User: The target is YloU, an alkaline shock family protein from Pseudonocardiaceae, and the binder is a nanobody.

Target sequence: MTSDLDADLIAAAVRAVPEVSGLDSGRFGDIATYLPGRRVVGVRIRPEEIAIGVISRYPASVAEVASAVRAAIGRGDRPVRVAVMDMVLPATAPAALGRLAVKEEHS

Starting nanobody: QVQLQESGGGLVQPGGSLRLSCAASGFTLDDYIMSWVRQAPGEGREWVSFISASAGYTYYADSVKGRFTIARDNVKNTLYLLMDSLKSDDTAVYYCAKLDLDTGANGFSYWGQGTQVTVSS

Modelled complex:
Amino acid sequence: MTSDLDADLIAAAVRAVPEVSGLDSGRFGDIATYLPGRRVVGVRIRPEEIAIGVISRYPASVAEVASAVRAAIGRGDRPVRVAVMDMVLPATAPAALGRLAVKEEHS
Amino acid sequence: QVQLQESGGGLVQPGGSLRLSCAASGFTLDDYIMSWVRQAPGEGREWVSFISASAGYTYYADSVKGRFTIARDNVKNTLYLLMDSLKSDDTAVYYCAKLDLDTGANGFSYWGQGTQVTVSS
């Protein structure tokens, strides 16, 4: 069993969440799993935490996105940190809504 | 203890259908990402399909989309893969896998012994 299969499955589960527009590797590219010749964007598995980087879909809040991501990837004993790096807006979104600041939630 | 037991494989002609089963014990299926993975002779493992934990979202590899259906029966604690329109390229050992996010695990997944699917040309 390899970590590339684990990261790929987690990434696929997160991409399937309606509140998630896409995966994101974070401000410094550090939320990723690096594999020979490729990387899995937006999933980082460490002994102390699992970090997930995403771009949210309007109008989901950071808390709603984090909850949905955790429900999609399932149980574990590590904190799951969900970093919401940006938000995709519909073409008609109110002008007062701009790019969201980076936010993190822990389980 | 976690146990997974795949069954339902066999020999089938192209265009045929099979239903694979994965009986789970030691855990509740909808608490975890569950997946079907296959391995053809001389090849690496390929994800076929998954179902997310309680939310139940499904994903299919492009190679099987529209032909295969993943399903979960929480009463029987059993995962299924319904395979239609089978092709010779679908010949492989099919494994059921559970994502294990616990610290100290392999980071992921118990595999059963697998079930052989052979699509004769």

What is the site like?

Reply: The structures and binding effects described here come from prediction, not measurement. The site spans two helical stretches of the target, L5 to A16 and A71 to I73, the loops following them, and nearby P47 and I50. The nanobody meets it with all three CDR loops and some framework. Numbering is sequential along each chain, with no antibody scheme.

User: Does the binder's F108G variant show enhanced affinity over the starting design?

Reply: Yes, predicted affinity is enhanced, and it becomes the current lead. F108, in CDR3, hydrogen-bonds to target D6 through its backbone. Glycine only grazes D6, while binder F50 gains contact with target L9. Removing the ring may let the neighbouring surface settle against the helix.

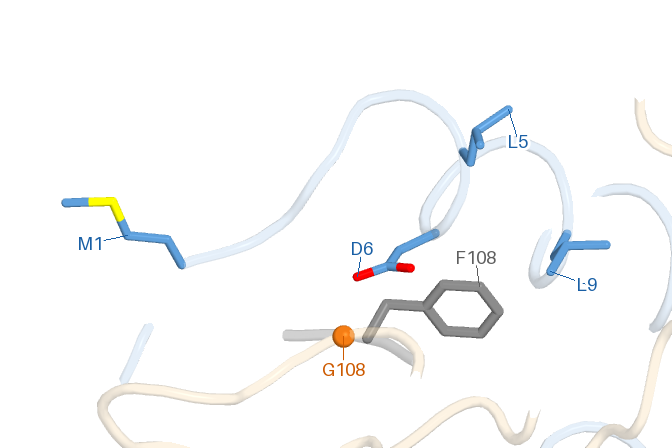
F108G is shown near target M1, L5, D6 and L9, with the old side chain gray, the new residue orange and the target blue. Throughout, dashed lines are the polar contacts of just the one model drawn; a bond that most other predictions lack is treated as absent in the text.

User: If you tried Y57G, what would you anticipate for binding?

Reply: A large predicted decline, so the current lead stays. Y57, in CDR2, rests against target A16, V17 and P18. Glycine makes no lasting contact, and binder S54 also loses its backbone hydrogen bond to target A71. This nonpolar patch probably needs a sizeable side chain covering it.

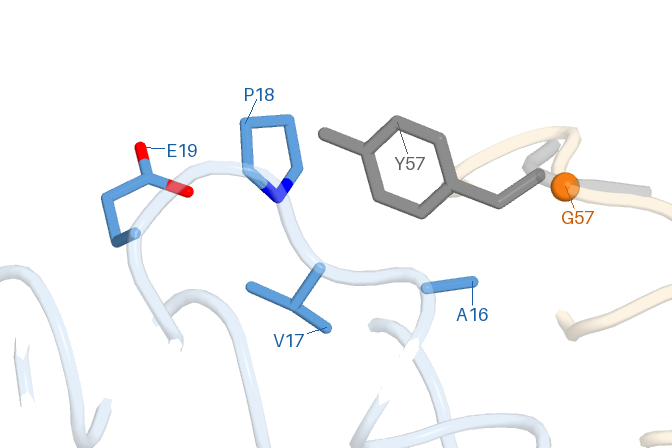
Y57G is shown beside target A16, V17, P18 and E19.

User: Might D31L/A53E be expected to bind more poorly?

Reply: Yes, far poorer binding is expected, and neither edit is kept. Binder D31, in CDR1, forms a salt bridge and a backbone hydrogen bond with target R75, while A53, in CDR2, bonds to the backbone of target A72. The variant cannot be placed reliably. Leucine cannot form a salt bridge and glutamate may crowd the helix end, so either could be responsible.

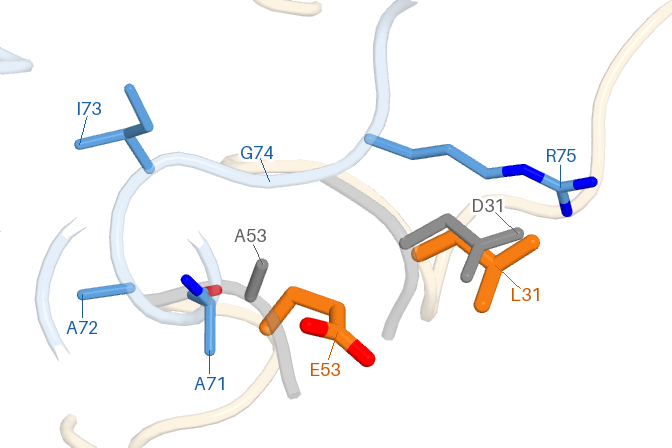
D31L/A53E is shown along target A71 to R75.

User: Does Y57V/L101H show enhanced affinity over the current lead?

Reply: No, predicted affinity is greatly diminished, and the pair is dropped. No dependable binding arrangement emerges. Valine offers less surface to the target's A16 to P18 patch. Histidine puts a polar ring where L101, in CDR3, nestles among target I10, I50, I73 and R75. Both plausibly spoil hydrophobic packing.

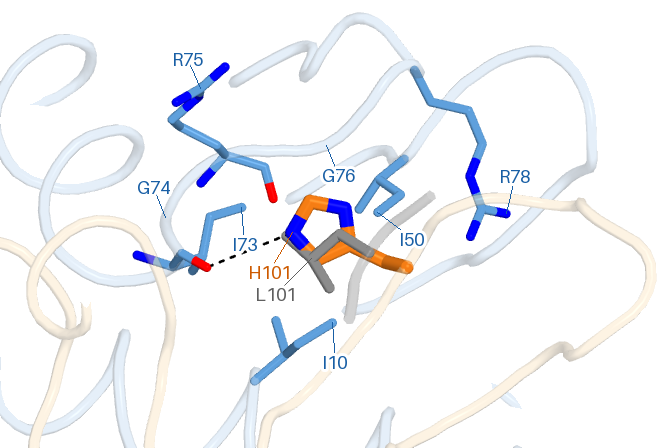
L101H is shown among target I10, I50, I73, R75 and R78.

User: What would you anticipate from Y57F/G108I?

Reply: A decline in predicted binding, so the current lead holds. Phenylalanine covers the same target residues as tyrosine, and isoleucine, like glycine, hardly reaches target D6. Elsewhere, binder Y59 gains contact with target A13, but binder S54 loses its backbone bond to target A71, and binder L101 leaves target I10 and R75. The fit may shift, though neither edit can be singled out.

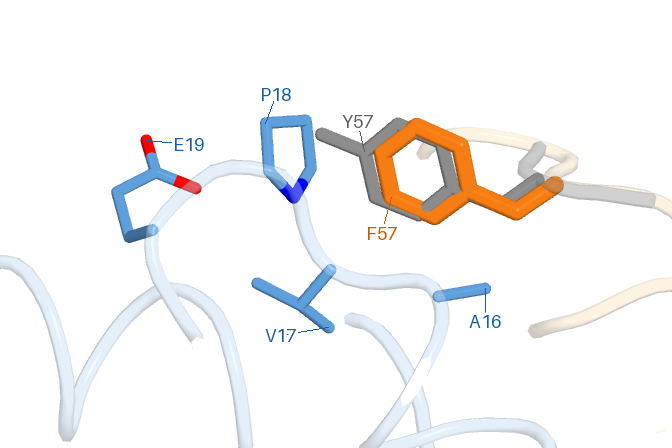
Y57F is shown against target A16, V17, P18 and E19.

User: Might I33A/T103I bind more poorly?

Reply: Yes, much poorer binding is expected, and both edits are discarded. I33, in CDR1, lies against target A13 and I73. T103, in CDR3, hydrogen-bonds to target D77 through both backbone and side chain and touches target R78. The variant's placement is uncertain, but alanine removes nonpolar bulk and isoleucine removes a hydroxyl, and either loss could matter.

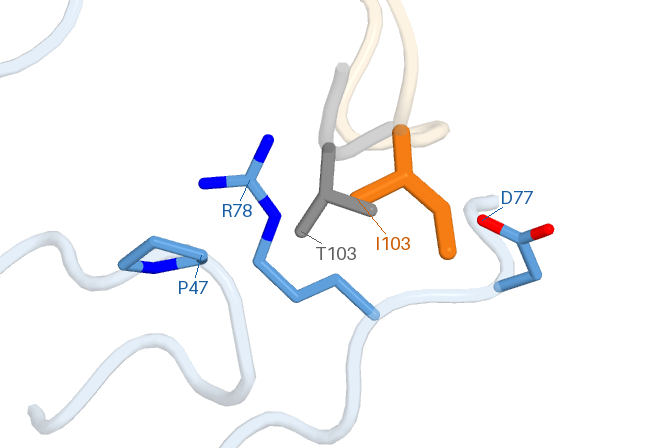
T103I is shown near target P47, D77 and R78.

User: Does F50M/S54F show enhanced affinity?

Reply: Yes, predicted affinity is greatly enhanced, and both CDR2 edits join F108G in the current lead. Methionine meets the same target L9, A12 and A13 as phenylalanine, perhaps fitting the helix better because it is flexible. F54 trades serine's hydrogen bonds to target A71 for packing there. Binder I33 and W47 gain target I10 and A12 respectively, while binder L101 loses packing with target I73 and R75. This step does not separate the two edits.

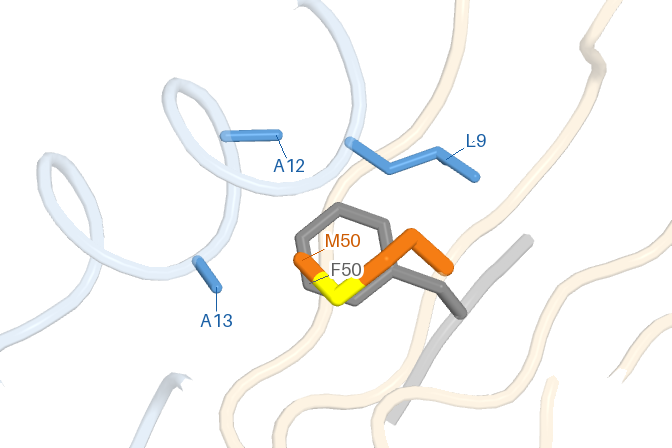
F50M is shown against target L9, A12 and A13.

User: If you tried S52T, what would you anticipate?

Reply: Essentially no predicted change, so serine stays. Threonine keeps this CDR2 position's contact with target A72 and adds target A13. Binder L101 regains target I73, while binder I33 loses target L9. The extra methyl group seems tolerated without helping.

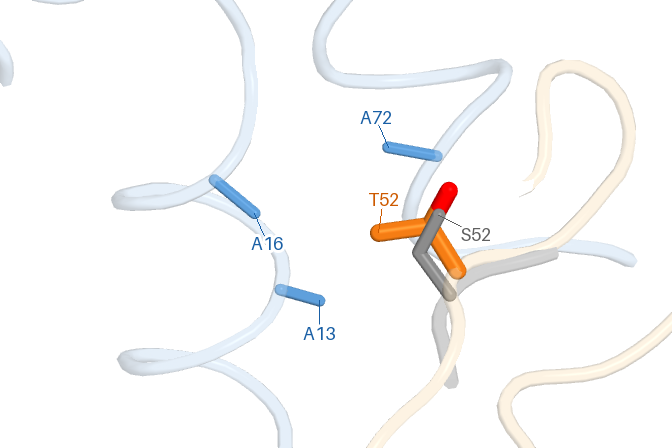
S52T is shown near target A13, A16 and A72.

User: Might D102A be expected to bind more poorly?

Reply: No, predicted binding is similar, and the edit is not kept. D102, in CDR3, hydrogen-bonds to the backbone of target D77 but also brings two negative charges together. Alanine only skims that loop, and binder L101 gains a backbone bond to target R75. The losses and gains may roughly cancel.

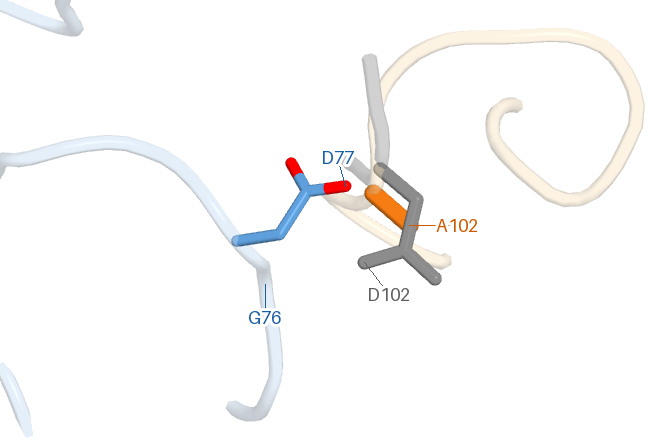
D102A is shown beside target G76 and D77.

User: Does F54R/T103V show enhanced affinity over the current lead?

Reply: No, predicted affinity is sharply diminished, so both are set aside. Arginine still lies against target A71, but brings a charge to a nonpolar side chain. Valine keeps threonine's shape and backbone bond to target D77 while losing the side-chain hydrogen bond. That suggests the hydroxyl matters, although the arginine could also explain the drop.

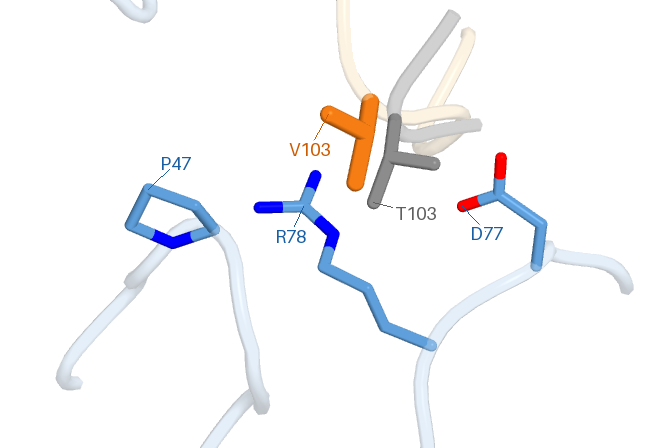
T103V is shown with target P47, D77 and R78.

User: What outcome would you anticipate for T103G/G108Y?

Reply: A large predicted decline, leaving the current lead in place. Glycine at binder 103 gives up the hydrogen bonds to target D77 and the packing against target P47, and scarcely meets target R78. Tyrosine returns a ring to binder 108 yet only brushes target D6. Lost bonding and unhelpful bulk may both contribute.

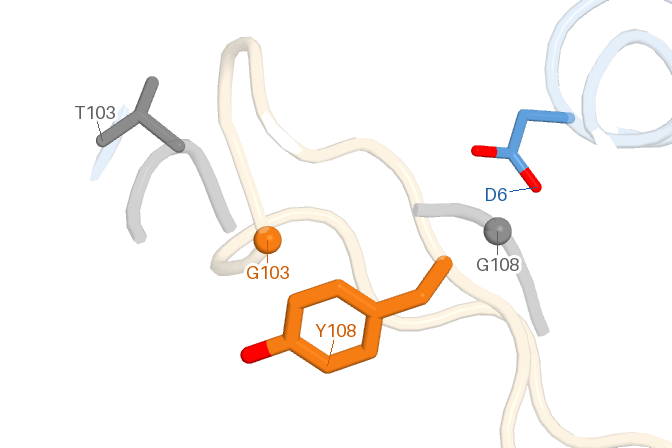
T103G/G108Y is shown near target D6, with the old binder laid onto the new pose.

User: Might G107L bind more poorly?

Reply: No, binding is expected to be similar, so glycine remains. G107, in CDR3, lightly touches target M1 and T2, whereas leucine settles against target I45 and R78. The contacts do not explain why this added packing brings no benefit.

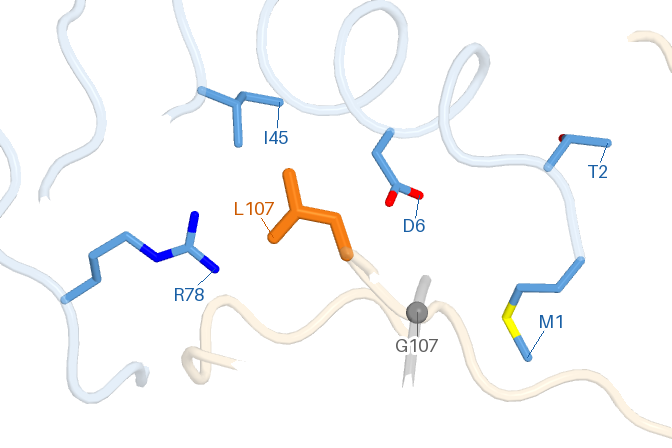
G107L is shown with target M1, T2, D6, I45 and R78.

User: Does A53R/Y57M show enhanced affinity?

Reply: No, computed affinity is much diminished, and neither edit carries forward. The variant has no trustworthy position on the target. Arginine may be too large where binder A53 approaches the backbone of target A72, and methionine lacks the flat ring that covers target A16 to P18.

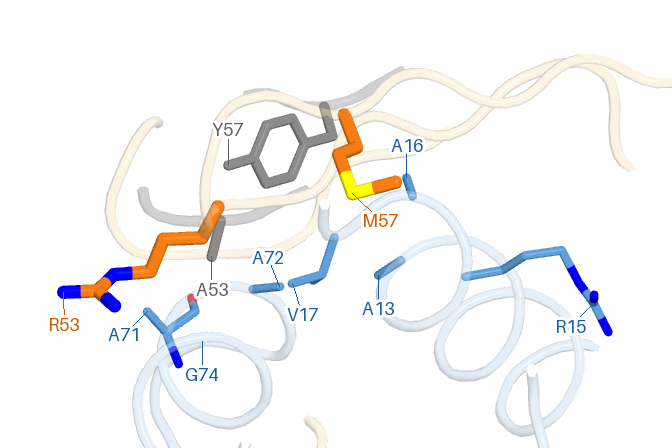
A53R/Y57M is shown near target A16, V17, A71 and A72, with the variant laid onto the earlier design's pose.

User: If you tried S52M/T103Y, what would you anticipate?

Reply: A steep predicted decline, so the current lead is unchanged. Binder S52 sits against target A72, and binder T103 against target P47, D77 and R78. Both replacements are much larger and may not fit, though the modelled complex is too uncertain to show that.

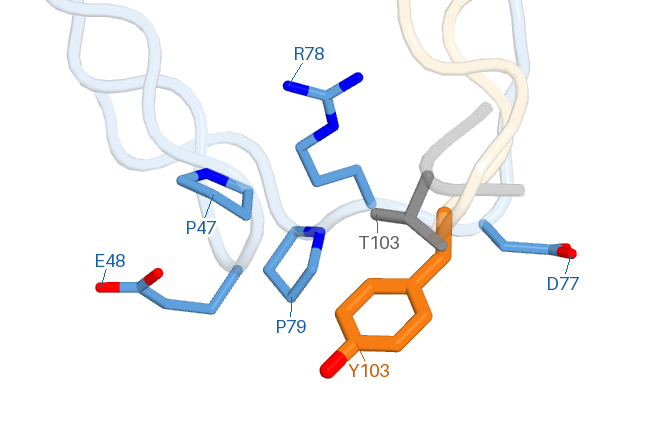
T103Y is shown among target P47, E48, D77, R78 and P79.

User: Might F54S/S109T be expected to bind more poorly?

Reply: No, it is predicted to bind better, and it becomes the current lead. Restoring serine at binder 54 recovers a hydrogen bond to the backbone of target A71 while keeping contact there. In CDR3, S109 hardly reaches target D6, but threonine hydrogen-bonds to it. Binder L101 also regains target I73. Either new bond could contribute.

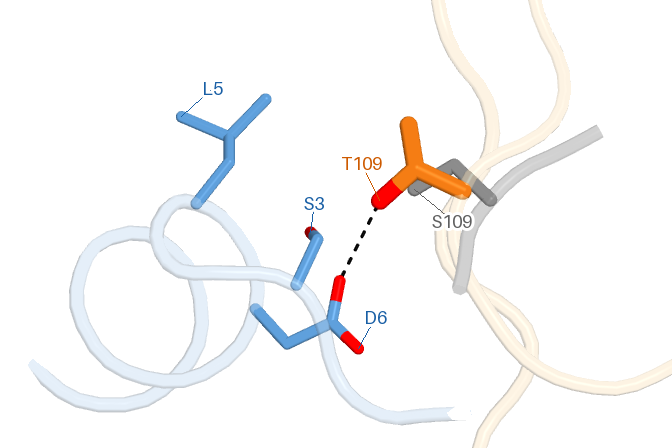
S109T is shown beside target S3, L5 and D6.

User: Does Y32Q/T103F show enhanced affinity over the current lead?

Reply: No, predicted affinity is greatly diminished, and the pair is dropped. Y32, in CDR1, leans on target R75, whereas glutamine bonds to its backbone. Phenylalanine at binder 103 touches target D6, I45 and R78 but forfeits the hydrogen bonds to target D77. The new contacts apparently fail to replace the old.

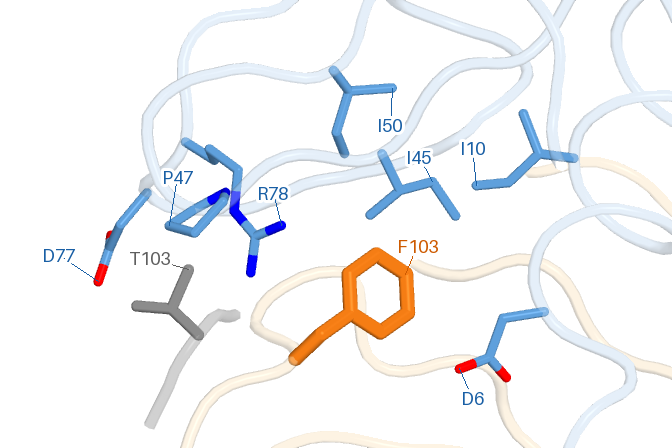
T103F is shown among target D6, I45, P47, D77 and R78.

User: Which design is best overall, and what does this target want from a binder?

Reply: The best is F50M/F108G/S109T, predicted to bind far better than the start.

Its sequence: QVQLQESGGGLVQPGGSLRLSCAASGFTLDDYIMSWVRQAPGEGREWVSMISASAGYTYYADSVKGRFTIARDNVKNTLYLLMDSLKSDDTAVYYCAKLDLDTGANGGTYWGQGTQVTVSS

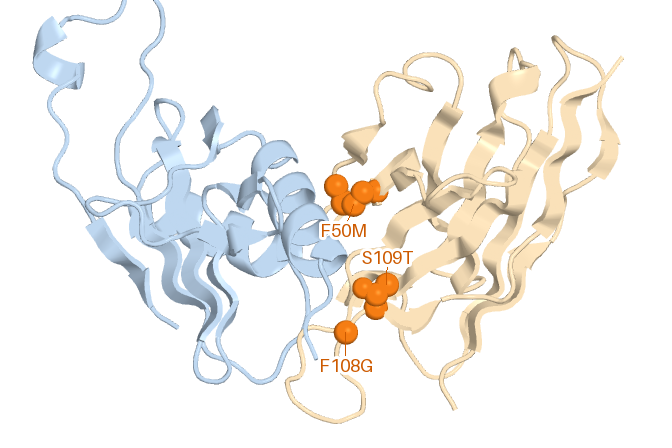
The whole final complex is shown with the target pale blue, the binder pale orange and side chains that differ from the start as orange spheres.

The predictions favor a hydrophobic centre, with binder I33, W47, M50, L99 and L101 covering target L9, I10, A12, A13, I50 and I73. Beside it, they favor tyrosine at binder 57 over target A16 to P18, and glycine rather than phenylalanine at binder 108. Single edits support both of those choices.

Around the rim, they favor polar partners: binder D31 for target R75, and small hydroxyl side chains at binder 54, 103 and 109 for the target's A71 backbone, D77 and D6 respectively. These preferences, like that for M50, rest on paired edits and are less certain, though every variant replacing binder T103 fares far worse.

The predictions discourage stripping the ring from binder 57 and, more tentatively, placing long side chains at binder 52 or 53, shrinking I33 or making L101 polar. Extra contact alone, as with S52T or G107L, brings no predicted gain.